# Designing an antibody against a DUF3224 protein

A glutamate sits where a strand gives way to a loop on the target, a DUF3224 domain-containing protein from Verrucomicrobiota. The site around it mixes charged side chains, hydrophobic ones and glycines. The binder is an antibody Fv, with a heavy chain (HC) and a light chain (LC).

Target sequence: MNIDLSNPDGQGIFAITAIQHKGQVMTAHMEGKVEGYGLVRLTHDYEHISNVGHDGRSGGTVSGTAEAILDNGGVVSTPHMGTFTRDGGKMTVYFTDYVTNGDFNFVRFEVDLISKSSNVSFWSLK

Starting design: VH: QVQLQQSGADLVRPGASVKLSCTASGFIYSGLLMHWVKQRPEQGLEWIGRIQLGLLTTKYAPKFQDKATLTADTSSNTAYLQLSSLTSEDTAVYYCGRGQFRLSWGQGTTLTVSS VL: DIVMTQSQKLMSTSVGDRVSITCKASQIVGQYLAWYQQKPGQSPKPLIYLANRRHTGVPDRFTGSGSGTDFTLTINNVQSDDLADYFCLQADDDPYTFGAGTKLELK

The predicted pose of the binder on its target:
């Protein structure tokens, strides 16, 4: 099985609704619609594990939870963890998630902290 | 890449029912949405509804609520559109599409309702 | 229902031109807007999704722009193969609704 990064199985867009900083952790709250999952709300904690590098980039770990409200009104959720890189106001985030409905996904976020938006792409791993 | 294969053209009498099919090949996840769309030359494109394959949950456009029934067989990755009480207004090309924000479309099925 | 209006029903152009096709929603649909190309006897082919993203294999001369209610599909350097119907689809709220289409033809 190959993952073609140019051809995700599903996509979505999030608005960043709040950002909080506490120590080295940035918490972002997001909401938006994601293909096949309806309205999704999530919280990501970004913890930088490296100092600003010699090229101005940084990175670290992400942890979070997401909840999706499906077409039938049912709710699924996914605690997840991964890693990110950051270059100024832009972040690239990768994680896998295991959803309470049994879905298993590889997930990429492309976060723009200035425009307060995030693009999500996912690839089913089942 | 996923491809959609629709059932062949059908000629039916008014008052009958018909069941059109759309089979997806390739990898299918439980959240995948399958849509049905009606196209007539002078009325354009009309969304009939969708079915979510894993849950079999359906949503319909109000105009089609009493005309269309969407079902699916997850073991064969096939979605179905059943149209009831057919009239000449049901003569159209019917497309299936997969996804949501980026639809991939089947080849279309021509339905002709004629006495 | 959200009404999608393509005010230009027919646009005449020449090979090499730049063309802009518009689509207006009756209420905010955010970025949940797609563009499709359709030629006679064929199924719709995806061009743009999420307002400004090109589908795989779509040439760079097709660009989508806009958000909220006002959307534009721009075709730079029109080719003869681009002569077709173009329509938008909003996927923000049920029922999903289509624009009536814009036919692109040669002068």
């Amino acid at each position: 099985m190959n993952i073609d990064l140019s051809n995700p199985d599903g996509q979505g867009i999030f608005a960043i609704t709040a950002i909080q900083h506490k120590g080295q952790v940035m918490t972002a709250h997001m909401e938006g619609k994601v293909e096949g999952y309806g309205l999704v709300r999530l919280t990501h904690d970004y913890e930088h594990i490296s100092n600003v590098g010699h090229d101005g980039r940084s990175g670290g770990t992400v942890s979070g939870t997401a909840e999706a409200i499906l077409d039938n009104g049912g709710v699924v959720s996914t605690p997840h963890m991964g890693t990110f890189t950051r270059d100024g106001g832009k972040m690239t985030v990768y994680f896998t998630d295991y959803v309470t409905n049994g879905d298993f996904n590889f997930v990429r976020f492309e976060v723009d902290l200035i425009s307060k938006s995030s693009n999500v792409s996912f690839w089913s791993l089942k | 890449q996923v491809q959609l294969q629709q059932s062949g053209a059908d000629l039916v009498r008014p008052g009958a029912s018909v069941k059109l099919s759309c089979t997806a090949s390739g990898f299918i996840y439980s959240g995948l949405l399958m849509h049905w769309v009606k196209q007539r030359p002078e009325q354009g494109l009309e969304w009939i509804g969708r079915i979510q394959l894993g849950l079999l949950t359906t949503k319909y456009a109000p105009k089609f609520q009493d005309k269309a029934t969407l079902t699916a067989d997850t073991s064969s990755n096939t979605a179905y559109l059943q149209l009831s009480s057919l009239t000449s207004e049901d003569t159209a090309v019917y497309y299936c599409g997969r996804g949501q924000f980026r639809l991939s479309w089947g080849q279309g099925t021509t339905l002709t309702v004629s006495s | 229902d959200i009404v999608m209006t393509q005010s230009q029903k027919l646009m005449s152009t020449s090979v090499g031109d730049r063309v802009s096709i518009t689509c207006k929603a009756s209420q905010i649909v955010g970025q949940y807007l797609a563009w499709y190309q359709q030629k006679p006897g064929q199924s719709p082919k995806p061009l743009i999704y999420l307002a400004n993203r090109r589908h795989t294999g779509v040439p760079d001369r097709f660009t989508g722009s806009g958000s909220g209610t006002d959307f534009t599909l721009t075709i730079n350097n029109v080719q003869s193969d681009d002569l077709a119907d173009y329509f938008c689809l909003q996927a923000d709220d049920d029922p999903y609704t289509f624009g009536a289409g814009t036919k692109l033809e040669l002068k």

Numbering runs sequentially along each chain, and residues without an HC or LC label belong to the target, whose glutamate is E35. Every structure and binding outcome here is a computer prediction, not a measurement.

## Trial 1

What follows from HC L55F, HC R98I and LC Y32W? HC L55 rests against L70, HC R98 grazes D9, and LC Y32 lies along K33, hydrogen-bonding to its backbone.

The variant ranks lower than the starting design. The phenylalanine reaches L70, V76 and N101, while the isoleucine makes no lasting contact. The tryptophan covers I13 and K33 but gives up the hydrogen bond, a loss the extra packing may not repay.

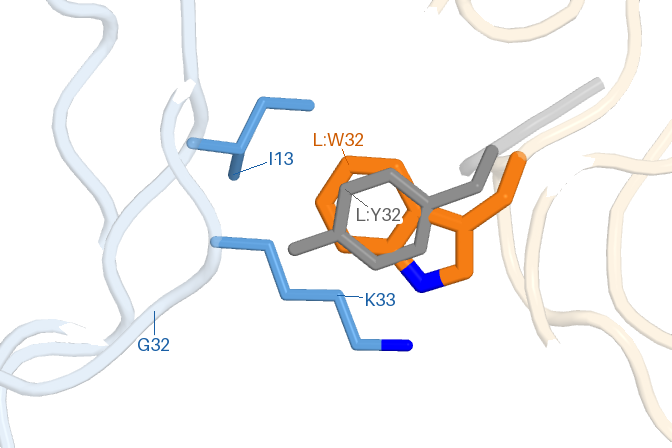
LC Y32W near I13, G32 and K33, with the old side chain gray, the new one orange and target residues blue. Each close-up shows one of several predicted models, with close polar atoms joined by dashes; the text goes by what most predictions agree on, which may be fewer bonds.

## Trial 2

How does the starting design take HC S30Y, HC R102K and LC L50Q? HC S30 hydrogen-bonds to D103, HC R102 to the P8 backbone and, through its own backbone, to E35. LC L50 leans on I13.

Together they are predicted to diminish binding sharply. The complex cannot be modelled reliably, so the new contacts are unknown. Lysine offers fewer hydrogen-bond donors than arginine, and glutamine is a polar partner for isoleucine, but any of the three could be responsible.

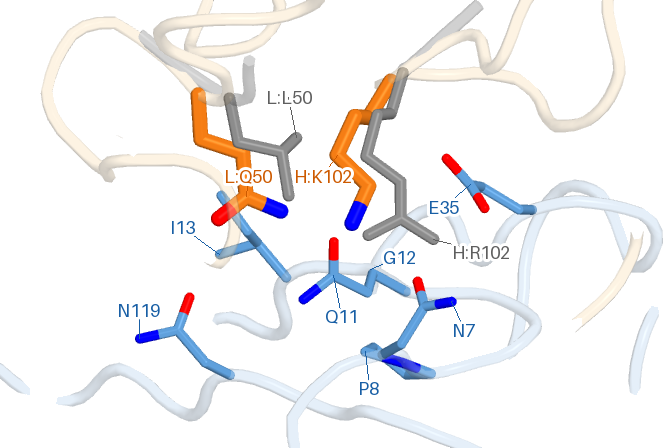
HC R102K and LC L50Q near P8, Q11, I13 and E35.

## Trial 3

What if HC S30Y comes with HC R50I instead? The serine bonds to D103, and the arginine forms a salt bridge with D71.

This pair ranks lower, again without a trustworthy structure. Isoleucine cannot balance the charge of D71, and tyrosine may be too bulky for the serine's place, though neither is tested alone.

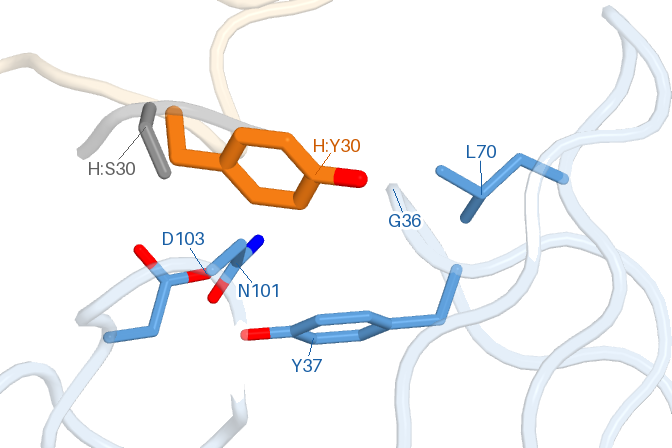
HC S30Y near Y37, N101 and D103.

## Trial 4

Where do HC Y29F and LC L50F lead? The tyrosine lies against D9 and F122, the leucine against I13.

They are predicted to boost binding, giving a new best design so far. HC F29 keeps its neighbours and adds E35. LC F50 spreads across Q11, G12 and I13, plausibly because glycine leaves room for a flat ring to lie on the strand. HC R102 also gains a hydrogen bond to Q11, while HC Q100 loses one to the G36 backbone.

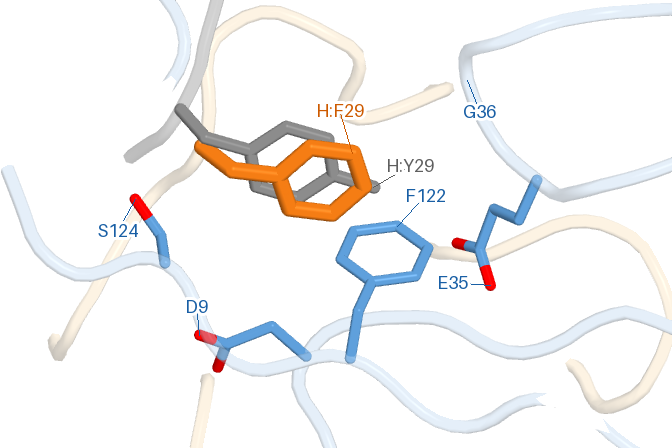
HC Y29F near D9, E35 and F122.

## Trial 5

What happens when two glycines gain side chains, through HC G31D and HC G99V? HC G31 just brushes G36, as HC G99 does E35.

The design ranks far lower than the best design so far and yields no dependable structure. The aspartate may be repelled by nearby D103, or the branched valine may distort CDR-H3.

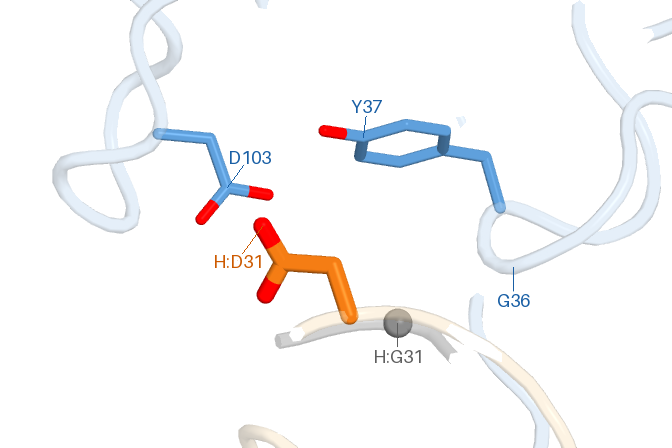
HC G31D near G36, Y37 and D103.

## Trial 6

How do HC F29M, HC T57R and LC F50L fare? HC F29 touches D9, E35 and F122, HC T57 meets N72, and LC F50 covers Q11 through I13.

Predicted binding falls steeply, and the Fv's placement is too uncertain to read. Trading both rings for flexible side chains may cost packing. Yet the starting design manages with leucine at LC 50, so that reversal is unlikely to explain everything.

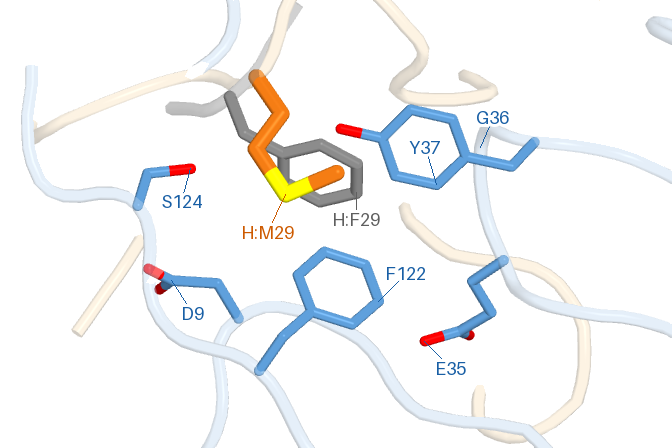
HC F29M near D9, E35 and F122.

## Trial 7

What comes of HC G31R with HC L55M? The glycine only skims G36, and the leucine now only skims L70 and N72.

The ranking is essentially unchanged, and neither substitution is kept. The arginine lies against G36 and Y37 and forms a salt bridge with D103, while the methionine grazes N72. Hydrogen bonds from HC S30 to D103 and HC Q52 to G36 disappear, so gains and losses may cancel.

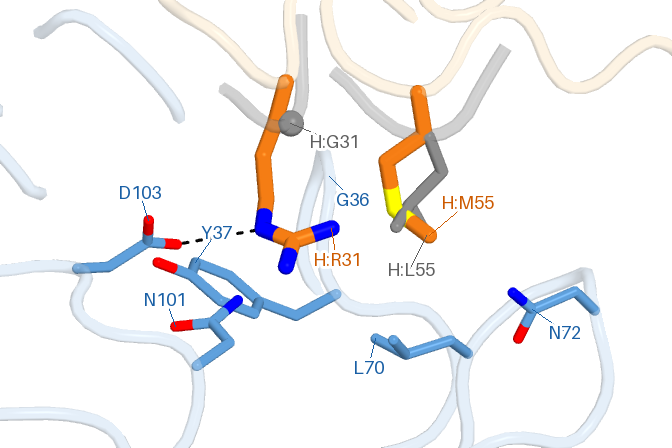
HC G31R and HC L55M near G36, Y37, N72 and D103.

## Trial 8

What do HC L33F and HC F101Y bring? The leucine has no consistent target contact, and the phenylalanine sits against K33 and E35.

The pair ranks higher and becomes the best design so far. HC F33 reaches D71, and HC Y101 keeps its packing while making a backbone hydrogen bond to E35. HC L32 settles against E35 and HC K59 against D71, although HC S30 releases D103. A snugger fit around E35 and D71 is a plausible reason.

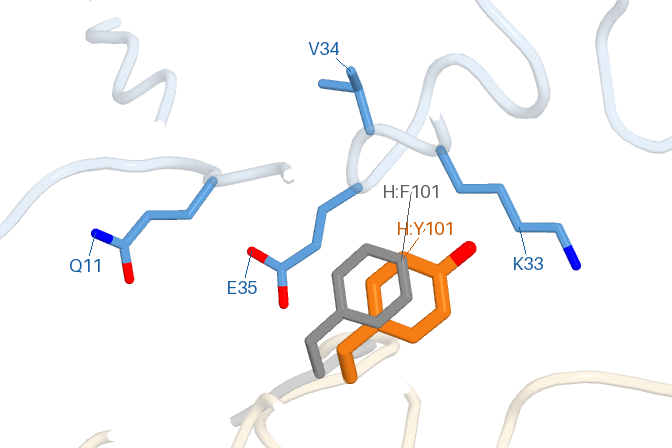
HC F101Y near K33, V34 and E35.

## Trial 9

What is the effect of trimming two side chains, with HC Q52N and LC Y49F? The glutamine lightly touches G36 and D71. The tyrosine, a framework residue, presses against Q11 and hydrogen-bonds to it.

The substitutions are predicted to diminish binding. The asparagine only grazes D71, and the phenylalanine still meets Q11 but cannot bond to it. The missing hydroxyl is the likelier cause, since HC Q52 makes so little contact.

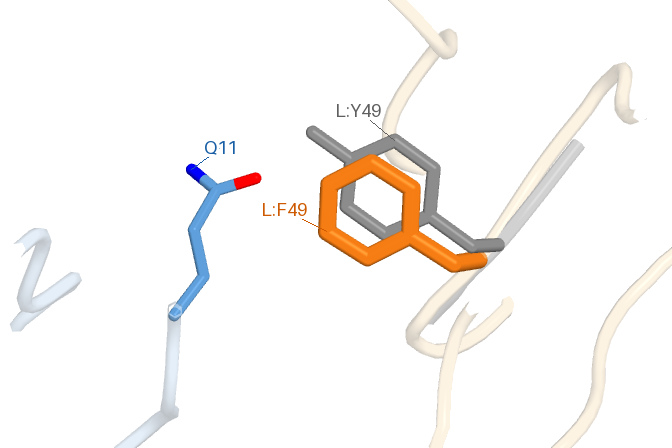
LC Y49F beside Q11.

## Trial 10

How does the design respond to HC G31K, LC Q31G and LC R53Q? HC G31 is at the edge of contact with G36, LC Q31 rests on I13, and LC R53 hydrogen-bonds to N119.

It ranks higher, and all three are carried forward. The lysine runs along G36 and Y37 to a salt bridge with D103. LC G31 largely withdraws from I13, whose backbone gains a hydrogen bond from LC Y32, and LC Q53 preserves the bond to N119. Arginine at HC 31 made the same salt bridge in trial 7 without a net gain, so the charge pair alone may not explain the result.

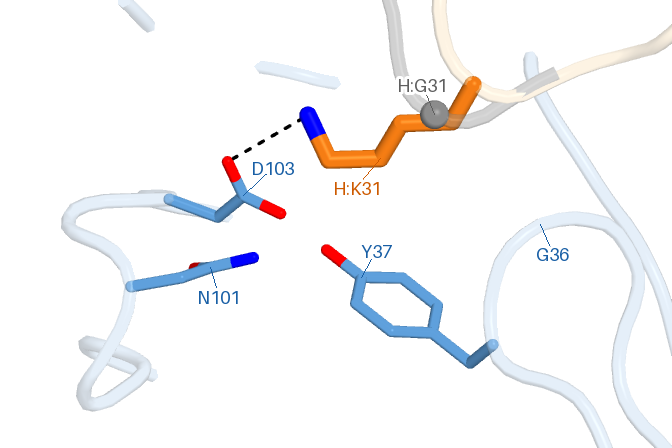
HC G31K near G36, Y37 and D103.

## Trial 11

What about LC F50I with LC D92E? The phenylalanine spans Q11, G12 and I13, while the aspartate holds K33 by a salt bridge and a backbone hydrogen bond.

A large drop in binding is predicted. The glutamate keeps both links to K33, but the isoleucine reaches only I13. HC R102 also leaves Q11, and HC K59 loses its salt bridge to D71. This points to the ring's removal, mirroring trial 4, though it is not isolated.

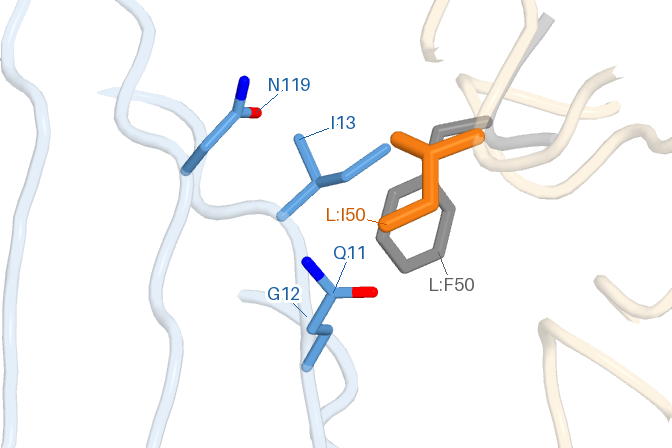
LC F50I near Q11, G12 and I13.

## Trial 12

Where do HC F29R, HC L55N and HC Q100W leave the design? HC F29 contacts D9, F122 and S124, and HC L55 brushes N72. HC Q100 lies against E35, once more bonded to the G36 backbone.

It ranks much lower. The arginine forms a salt bridge with D9 but abandons F122, and the asparagine stays peripheral. The tryptophan meets V34, E35 and G38 without the bond to G36. Its bulk may unsettle CDR-H3, since HC Y101 loses K33 and HC R102 its backbone bond to E35.

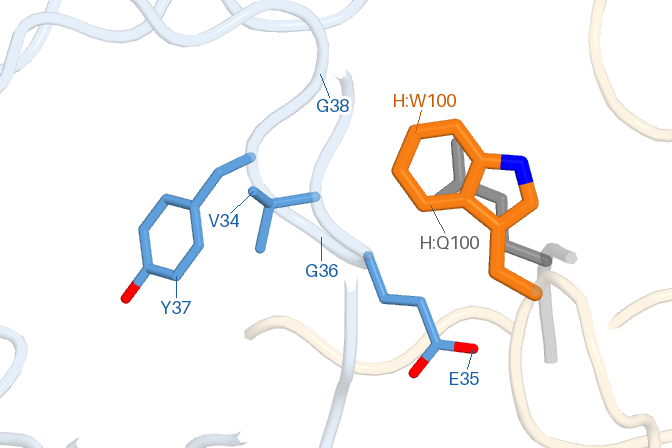
HC Q100W near V34, E35, G36 and G38.

## Trial 13

What results from HC F33D and LC G30P? The phenylalanine sits against D71, and the glycine is in faint contact with I13.

They are predicted to diminish binding greatly. The proline still only grazes I13, but the aspartate puts a negative charge beside D71, which loses its salt bridge to HC K59. Repulsion is the likely explanation, though proline may also strain its loop.

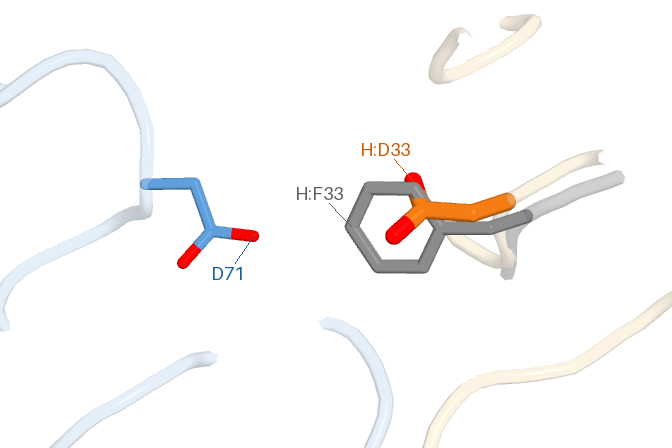
HC F33D beside D71.

## Trial 14

How do HC Q52H and HC T57V compare with the best design so far? The glutamine skims G36, and the threonine rests against N72.

This variant ranks lower. The histidine gains a hydrogen bond to the G36 backbone, and the valine keeps N72, so the local contacts do not explain the decline. Elsewhere, some bonds form while those from HC K59 to D71 and LC Q53 to N119 break.

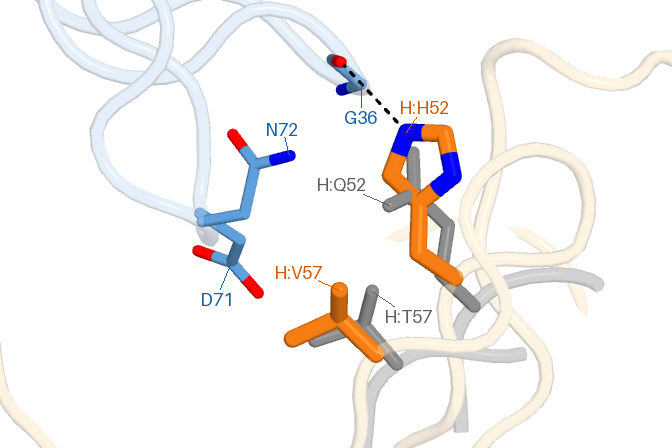
HC T57V and HC Q52H near G36, D71 and N72.

## What this target wants

The best design overall comes from trial 10. It carries HC Y29F, G31K, L33F and F101Y with LC Q31G, L50F and R53Q, and ranks far higher than the start, with a confidently predicted interface.

Final design: VH: QVQLQQSGADLVRPGASVKLSCTASGFIFSKLFMHWVKQRPEQGLEWIGRIQLGLLTTKYAPKFQDKATLTADTSSNTAYLQLSSLTSEDTAVYYCGRGQYRLSWGQGTTLTVSS VL: DIVMTQSQKLMSTSVGDRVSITCKASQIVGGYLAWYQQKPGQSPKPLIYFANQRHTGVPDRFTGSGSGTDFTLTINNVQSDDLADYFCLQADDDPYTFGAGTKLELK

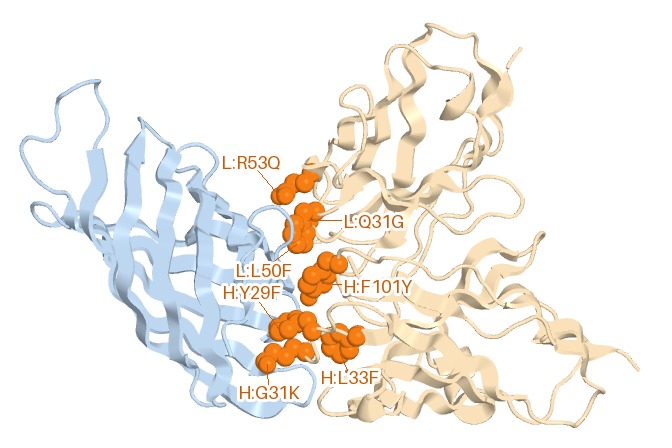
The whole final complex, with the target pale blue, the binder pale orange and side chains that differ from the start as orange spheres.

Since substitutions always came in groups, individual preferences are inferences. The predictions favor a core of HC Q100, Y101 and R102 around E35, combining packing, backbone hydrogen bonds and the arginine's salt bridge. Around it they favor aromatic rings: HC F29 against F122, HC F33 beside D71, LC F50 over Q11 through I13, and tyrosines at LC 32 and 49, which can also hydrogen-bond.

They also favor complementary charges, with HC K31 facing D103, HC R50 and K59 facing D71, and LC D92 facing K33. At N119, neutral LC Q53 appears sufficient. LC D94 remains close to the like-charged D71, an untested place to improve.

The predictions weigh against aspartate at HC 31 or 33, bulky rings at HC 30 or 100, and removing the rings at HC 29 or LC 50. A new salt bridge or hydrogen bond is no guarantee of better predicted binding when established contacts are lost along the way.